# Fitting a minibinder to an archaeal PadR family regulator

A tryptophan projecting from a helix, with further tryptophans in the loops around it, marked the site on this target, an archaeal transcriptional regulator of the PadR family. The binder was a helical miniprotein of 94 residues. Nothing was measured: every structure and outcome described here was a computational prediction.

Target sequence: MAIPLWPFGWKMHGRRGLRMWTLSLIARGPKNGAEIVDAIEEMTQGWWRPSPGSIYPLLADLQREGLLQKRDDGRYELDPKVREEFEWLPGVGRSRPRGIPEMLSDMDGFVSYFEDLRSSDASKLQPHHESIEKLGRRLLALAEGGESA

Starting binder: GDEEVLKILEYLIDRALNDPNGGFTDDEQKILIELAKKAVKNPKLREKFIKKVERAVKKAKKKLDKEKDPEVRENLKDAIEFLYFLLMILKISQ

Folding the sequences together gives this model.
């Protein structure tokens, strides 16, 4: 018996609405909790921003249920056993173009993962503080050069 | 055809937003998702479908602003989340 991926009823009260949004967003590409919250807020034009207290326990539950796997970069992806259930969604399984906007999106996702680590296991970031600072300075220089042109 | 899809979409939105309790049933959600799947495959239908759902979101938000019954308010919020989910489906290919 396959795990039901389409729960009947979209009710805000429980985790069912957020559950389907989360699974559908991850089906289109690996994401961490911060990226999911940001995507929902963007797609609802600010009307709905799930709290960290709702998204992170949901991700843990979905992993425990065998629907998600956590990657080494902190993003979640669909467990291979259930990926077929989401192939009906547009964009699932497509290779994304790697232009500058997509590269920036990936960088934002990496930063979100580091922010999550800072909250949960800061010791993994401690050895890399100098590298992180150096990258931040380089990014600022790029943005300032663009604005001065 | 395409016109039938849009008529069904409008009918189900109107039913859900005019229901005294507000909201979509589970069966209606399944029907709307199947219609959205059809709309994704046809650019002109997709554009029209998106516009109708966007108008439905605005209408539902106006109804929510005026609604005082907490249970109906929650049903309207659920409907708005679902309408946005349809937009998420329809807009991913852009």
């Amino acid at each position: 018996m396959a795990i039901p991926l389409w729960p009947f009823g979209w009710k805000m009260h429980g985790r069912r609405g957020l559950r389907m949004w989360t699974l559908s967003l991850i089906a289109r590409g690996p994401k961490n909790g911060a990226e999911i919250v940001d995507a929902i807020e963007e797609m609802t034009q600010g009307w709905w921003r799930p709290s960290p207290g709702s998204i992170y326990p949901l991700l843990a539950d979905l992993q425990r249920e065998g629907l998600l796997q956590k990657r080494d970069d902190g993003r979640y992806e669909l467990d291979p056993k259930v990926r077929e259930e989401f192939e009906w969604l547009p964009g699932v399984g497509r290779s994304r173009p790697r232009g500058i906007p997509e590269m920036l999106s990936d960088m934002d996702g990496f930063v979100s993962y580091f922010e999550d680590l800072r909250s949960s296991d800061a010791s993994k970031l401690q050895p890399h503080h100098e590298s992180i600072e150096k990258l931040g300075r380089r990014l600022l220089a790029l943005a300032e050069g663009g604005e001065s042109a | 055809g395409d016109e039938e899809v849009l008529k069904i979409l409008e009918y189900l939105i109107d039913r859900a937003l005019n229901d005294p309790n507000g909201g979509f049933t589970d069966d209606e959600q399944k029907i709307l998702i199947e219609l959205a799947k059809k709309a994704v495959k046809n650019p002109k239908l997709r554009e029209k479908f998106i516009k109708k759902v966007e108008r439905a979101v605005k209408k539902a938000k106006k109804k929510l602003d005026k609604e005082k019954d907490p249970e109906v308010r929650e049903n309207l919020k659920d409907a708005i989340e679902f309408l946005y989910f349809l937009l998420m489906i329809l807009k991913i290919s852009q």

The helical tryptophan was the target's W21. In the starting model, the binder's fourth helix lay against it and reached the target's W47 and W48, while the second helix met the target's W6, F8 and W88. Each round made one change to the running best.

## Round 1. Position 85

Changing F to L at position 85 produced a tie with the running best in predicted binding. On the binder's fourth helix, F85 had touched the target's W6, M20, W21 and S24. Leucine kept only M20 and W21, which suggested that a compact hydrophobic group could supply the useful part of this contact. Phenylalanine was retained.

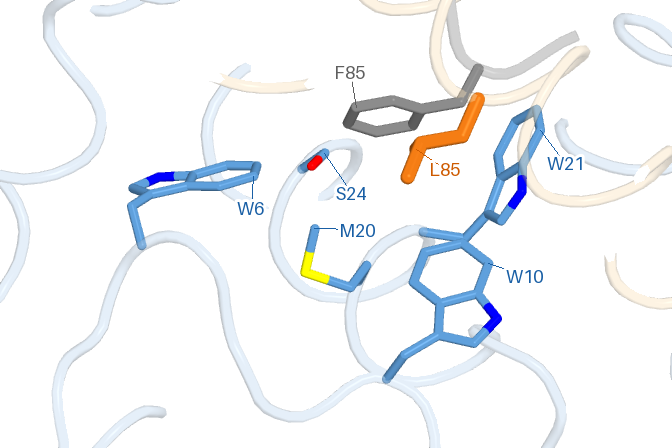
F to L at binder position 85 near the target's W6, M20, W21 and S24, with the old side chain gray, the new one orange and target residues blue. In every panel, a dashed line is a polar contact in that particular model; some don't hold up in repeat predictions, and the text doesn't count them.

## Round 2. Position 61

Judged against the running best, K to R at position 61 made no appreciable difference to predicted binding. From the binder's third helix, either side chain rested against the target's W47. Both offer a long stem and a positive tip, features that suit an aromatic ring and may have made them interchangeable. Lysine stayed.

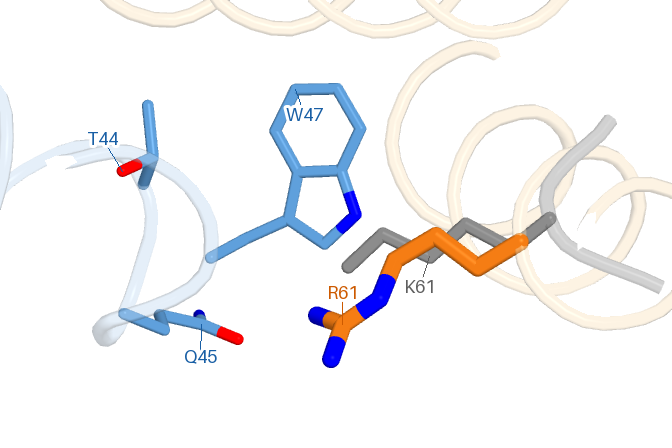
K to R at binder position 61, beside the target's W47.

## Round 3. Position 88

With M changed to F at position 88, predicted affinity for the target increased. The binder's M88, late in the fourth helix, had lain among the target's W21, S24, R28 and M43, with a backbone hydrogen bond to R28. Phenylalanine gave up that bond and the S24 contact but reached L25, while the binder's K30 picked up the target's P7. A broad, rigid ring probably filled this largely hydrophobic recess better than a flexible chain. The variant became the running best.

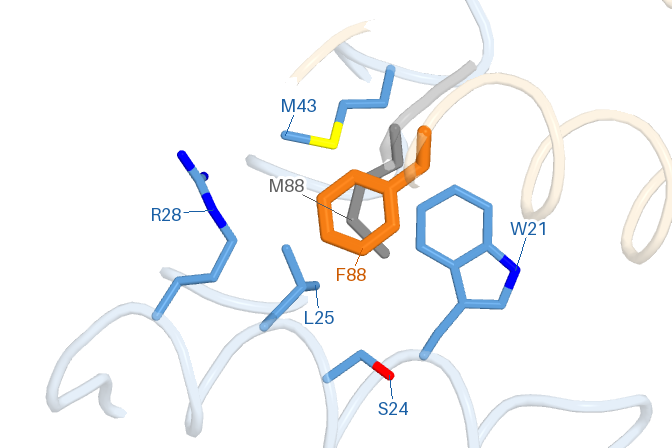
M to F at binder position 88, among the target's W21, S24, L25, R28 and M43.

## Round 4. Position 37

Relative to the running best, K to Y at position 37 strongly disfavored complex formation in the model. The binder's K37, on the second helix, had leaned against the target's W88, whereas tyrosine met M1 and P90 instead. The binder's I89 also lost the target's W88, and its K30 lost P7. A new contact between the binder's E34 and the target's I3 apparently could not make up for disturbing that tryptophan's surroundings. The change was discarded.

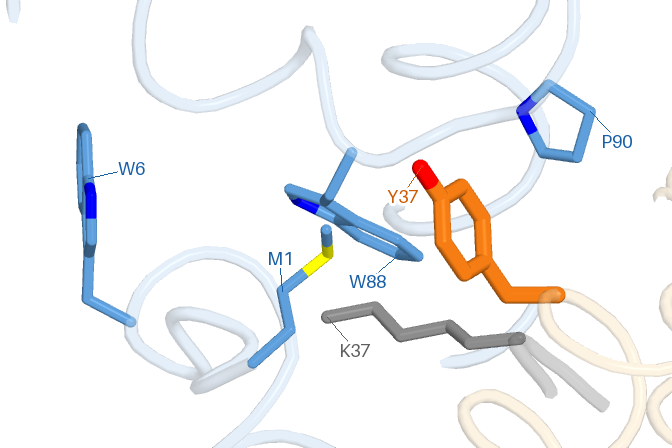
K to Y at binder position 37, with the target's M1, W88 and P90.

## Round 5. Position 85

When F to V at position 85 was introduced, predicted binding weakened sharply. The binder's F85 had covered the target's M20, W21 and S24, but the valine variant could not be placed reliably, leaving no new contacts to interpret. Valine is shorter than the tolerated leucine and is less comfortable in a helix, and either property might have mattered. The running best stood.

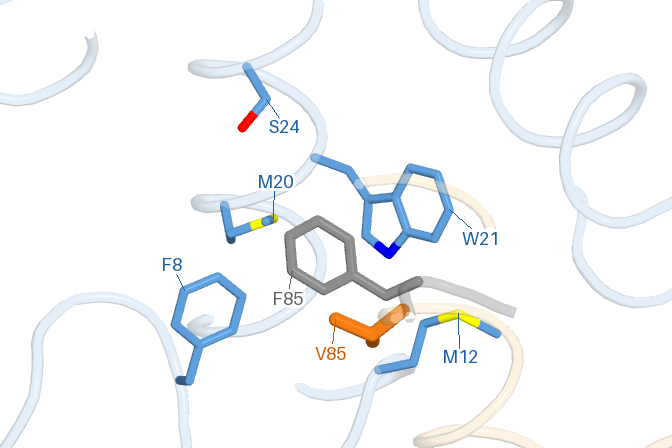
F to V at binder position 85, shown with the target's M20, W21 and S24.

## Round 6. Position 81

Set against the running best, E to M at position 81 lost ground in predicted binding. The binder's E81, in the fourth helix, had touched the target's W47 and W48 and made a backbone hydrogen bond with W21. Methionine preserved that bond and the W48 contact but exchanged W47 for G14. Elsewhere, the binder's D78 gained the target's M12 and H13, while its K30 lost P7. Removing a negative charge near the target's arginine-rich stretch may have been costly. Glutamate was kept.

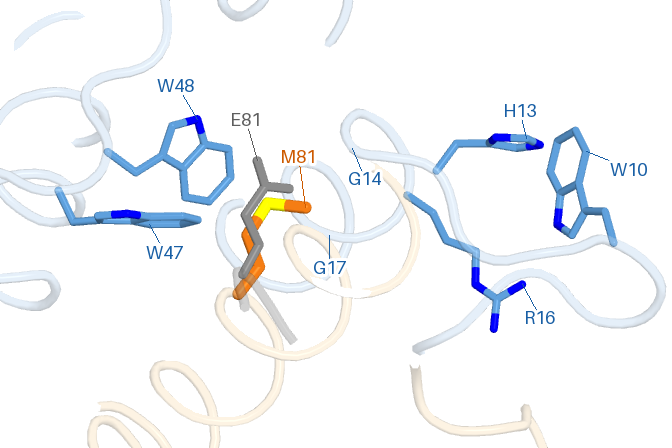
E to M at binder position 81, near the target's G14, W47 and W48.

## Round 7. Position 84

Judged against the running best, Y to L at position 84 diminished predicted binding. The binder's Y84 had spanned the target's W21, T44 and W47 from the fourth helix, and leucine no longer reached W21. Other contacts rearranged, including a new backbone hydrogen bond from the binder's F24 to the target's R16 and the loss of the target's R28 by the binder's F88. The long aromatic side chain seemed better suited to the space between the tryptophans, and it remained.

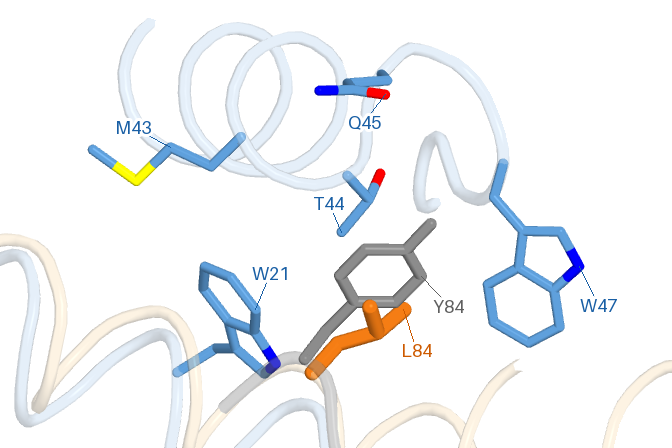
Y to L at binder position 84, with the target's W21, T44 and W47.

## Round 8. Position 33

The variant carrying I to R at position 33 decreased in predicted affinity. On the binder's second helix, I33 had rested on the target's W6, but arginine found no lasting partner. The binder's K30, K77 and Y84 also lost the target's P7, W47 and W21, respectively. A charged, flexible side chain was probably a poor substitute for a compact hydrophobic one here. The change was dropped.

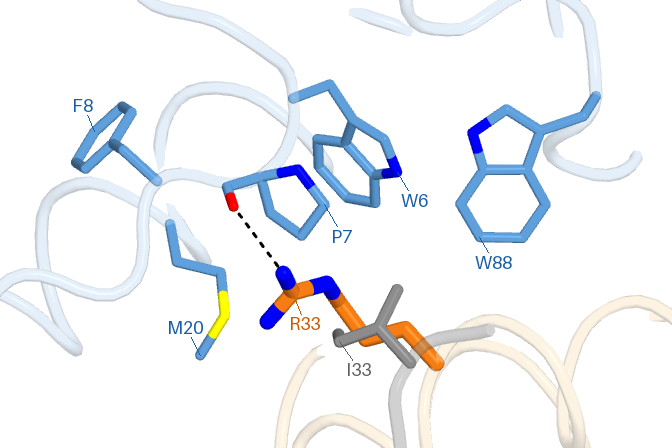
I to R at binder position 33, near the target's W6 and P7.

## Round 9. Position 80

Relative to the running best, I to K at position 80 appeared to disfavor the modelled complex greatly. The binder's I80, on the fourth helix, had supported the target's W47. With lysine, no trustworthy arrangement of the two proteins emerged, so the cause was uncertain. Although lysine lay against the same tryptophan from other positions, this one may have been too enclosed for a charge. Isoleucine stayed.

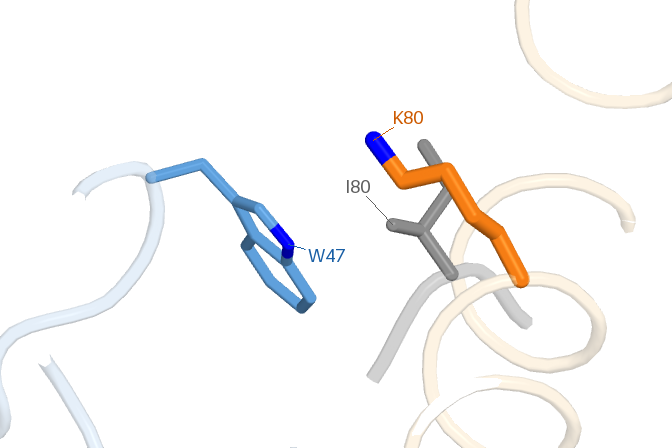
I to K at binder position 80, shown with the target's W47.

## Round 10. Position 77

When K to T at position 77 was introduced, predicted binding stayed about the same. Threonine, early in the binder's fourth helix, touched the target's W47 as lysine had, although the binder's K30 slipped away from the target's P7. Neither length nor positive charge seemed essential at position 77. The running best was unchanged.

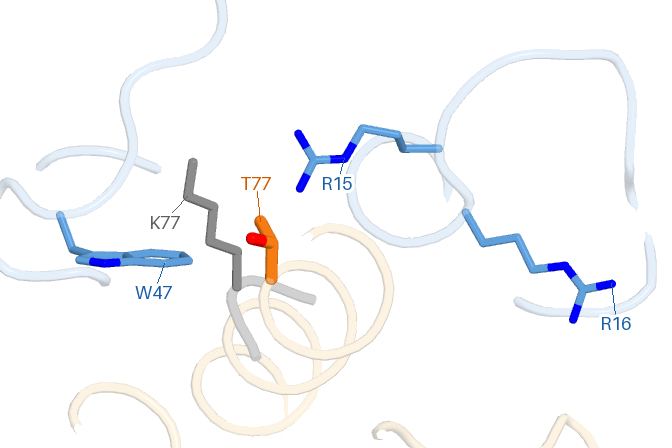
K to T at binder position 77, near the target's R15, R16 and W47.

## Round 11. Position 88

In a comparison of F to V at position 88 with the running best, the predicted advantage lay heavily with the running best. Valine still touched the target's W21 and M43 but fell short of L25 and R28, and the binder's K30 again lost P7. Hydrophobic character alone seemed insufficient without the size to fill the recess. Phenylalanine was carried forward.

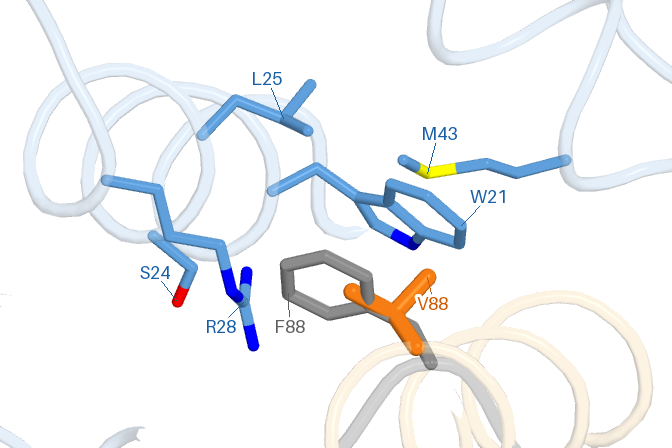
F to V at binder position 88, among the target's W21, L25, R28 and M43.

## Round 12. Position 85

Judged against the running best, F to M at position 85 greatly diminished predicted binding. Methionine touched the target's M20, W21 and S24 just as phenylalanine had, and the binder's I89 even gained the target's L89. The contacts therefore did not explain the loss. Phenylalanine and leucine both branch at the gamma carbon, unlike methionine and valine, so shape may have been decisive. The change was not kept.

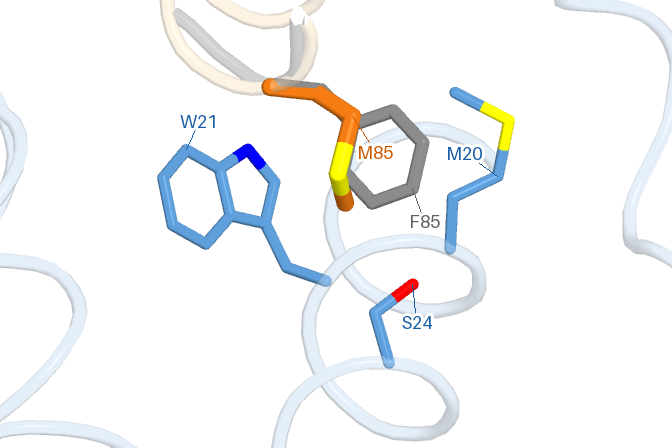
F to M at binder position 85 beside the target's M20, W21 and S24, with the old binder overlaid on the new pose.

## Round 13. Position 82

With F changed to R at position 82, predicted affinity decreased. Both side chains touched the target's W10 from the binder's fourth helix, but arginine brought a positive charge close to the target's R16. The binder's Y84 also lost the target's W21. Repulsion between the arginines was a plausible cause, and phenylalanine was retained.

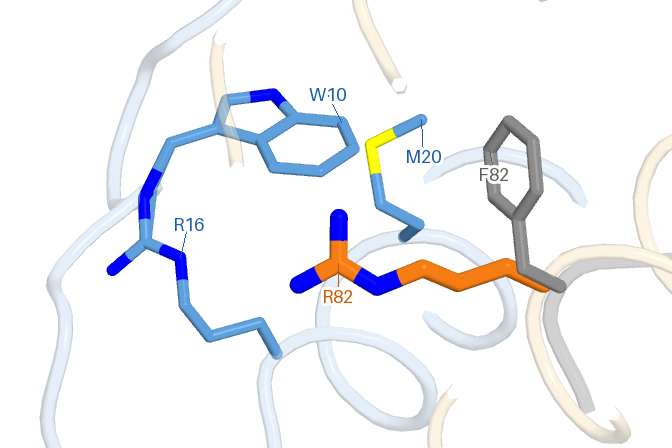
F to R at binder position 82, near the target's W10 and R16.

## Round 14. Position 81

Relative to the running best, E to F at position 81 disfavored complex formation in the prediction. Phenylalanine still met the target's W47 and W48, but the binder settled differently, losing the backbone hydrogen bond to W21 and the contact between its K30 and the target's P7. Methionine had fared worse even with that bond intact, so the missing carboxylate was the likelier shared explanation. Glutamate remained.

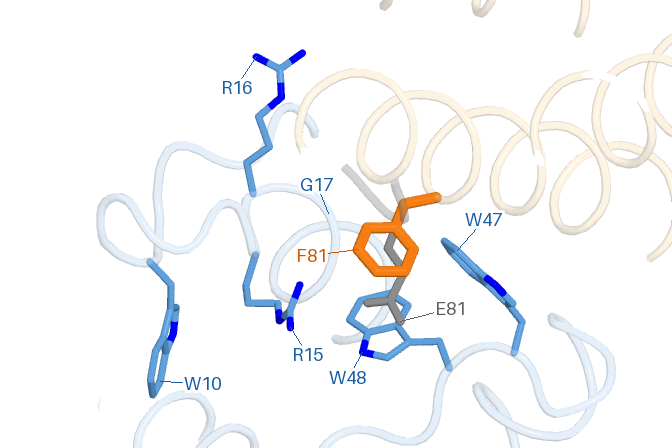
E to F at binder position 81, with the target's R15, R16, W47 and W48.

## Round 15. Position 88

When F to W at position 88 was introduced, predicted binding improved. The binder's new tryptophan kept the target's W21, L25, R28 and M43 and recovered S24. The binder's I33 gained the target's own W88, while its K30, V40 and Y84 lost P7, P90 and W21, respectively. The larger ring system probably filled the recess fully enough to outweigh those losses. This variant became the running best.

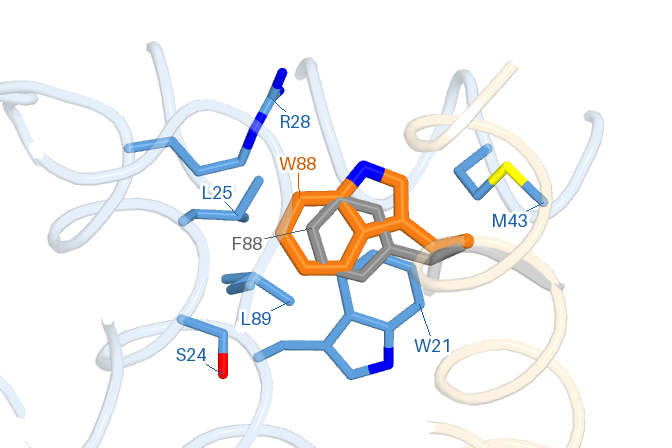
F to W at binder position 88, among the target's W21, S24, L25, R28 and M43.

## What the target wanted from a binder

The best design differed from the start only by M to W at position 88, yet its predicted binding was far better and its interface was modelled with confidence.

Final binder: GDEEVLKILEYLIDRALNDPNGGFTDDEQKILIELAKKAVKNPKLREKFIKKVERAVKKAKKKLDKEKDPEVRENLKDAIEFLYFLLWILKISQ

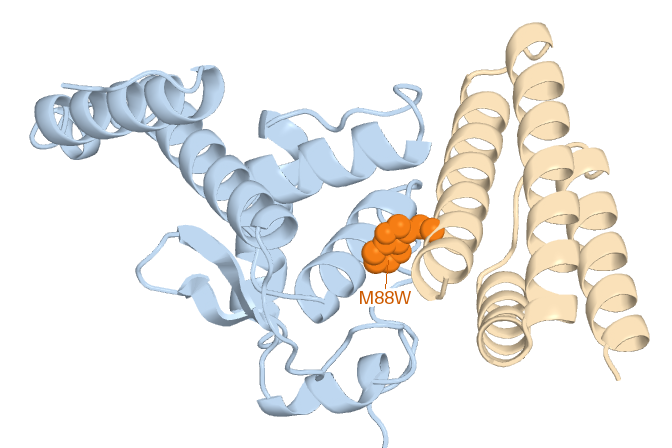
The whole final complex, with the target pale blue, the binder pale orange and the side chain that differed from the start as orange spheres.

The predictions favored an interface carried mainly by the binder's fourth helix. Position 88 did best with a large aromatic side chain in the recess lined by the target's W21, S24, L25, R28 and M43. Position 85 accepted phenylalanine or leucine against the target's M20 and W21, while tyrosine at 84 and isoleucine at 80 suited the target's W47. On the second helix, isoleucine at 33 and lysine at 37 were preferred beside the target's W88. Binder positions 61 and 77 tolerated the alternatives tried.

Negative charge appeared to suit the target's R15 and R16. In the final model, the binder's E74 and E81 formed salt bridges with R15, and its D26 and D78 with R16, although only E81 among these was varied.

The predictions argued against positive charge at binder positions 33, 80 and 82, hydrophobic replacements for E81, tyrosine at 37, leucine at 84, methionine at 85, and valine at either 85 or 88.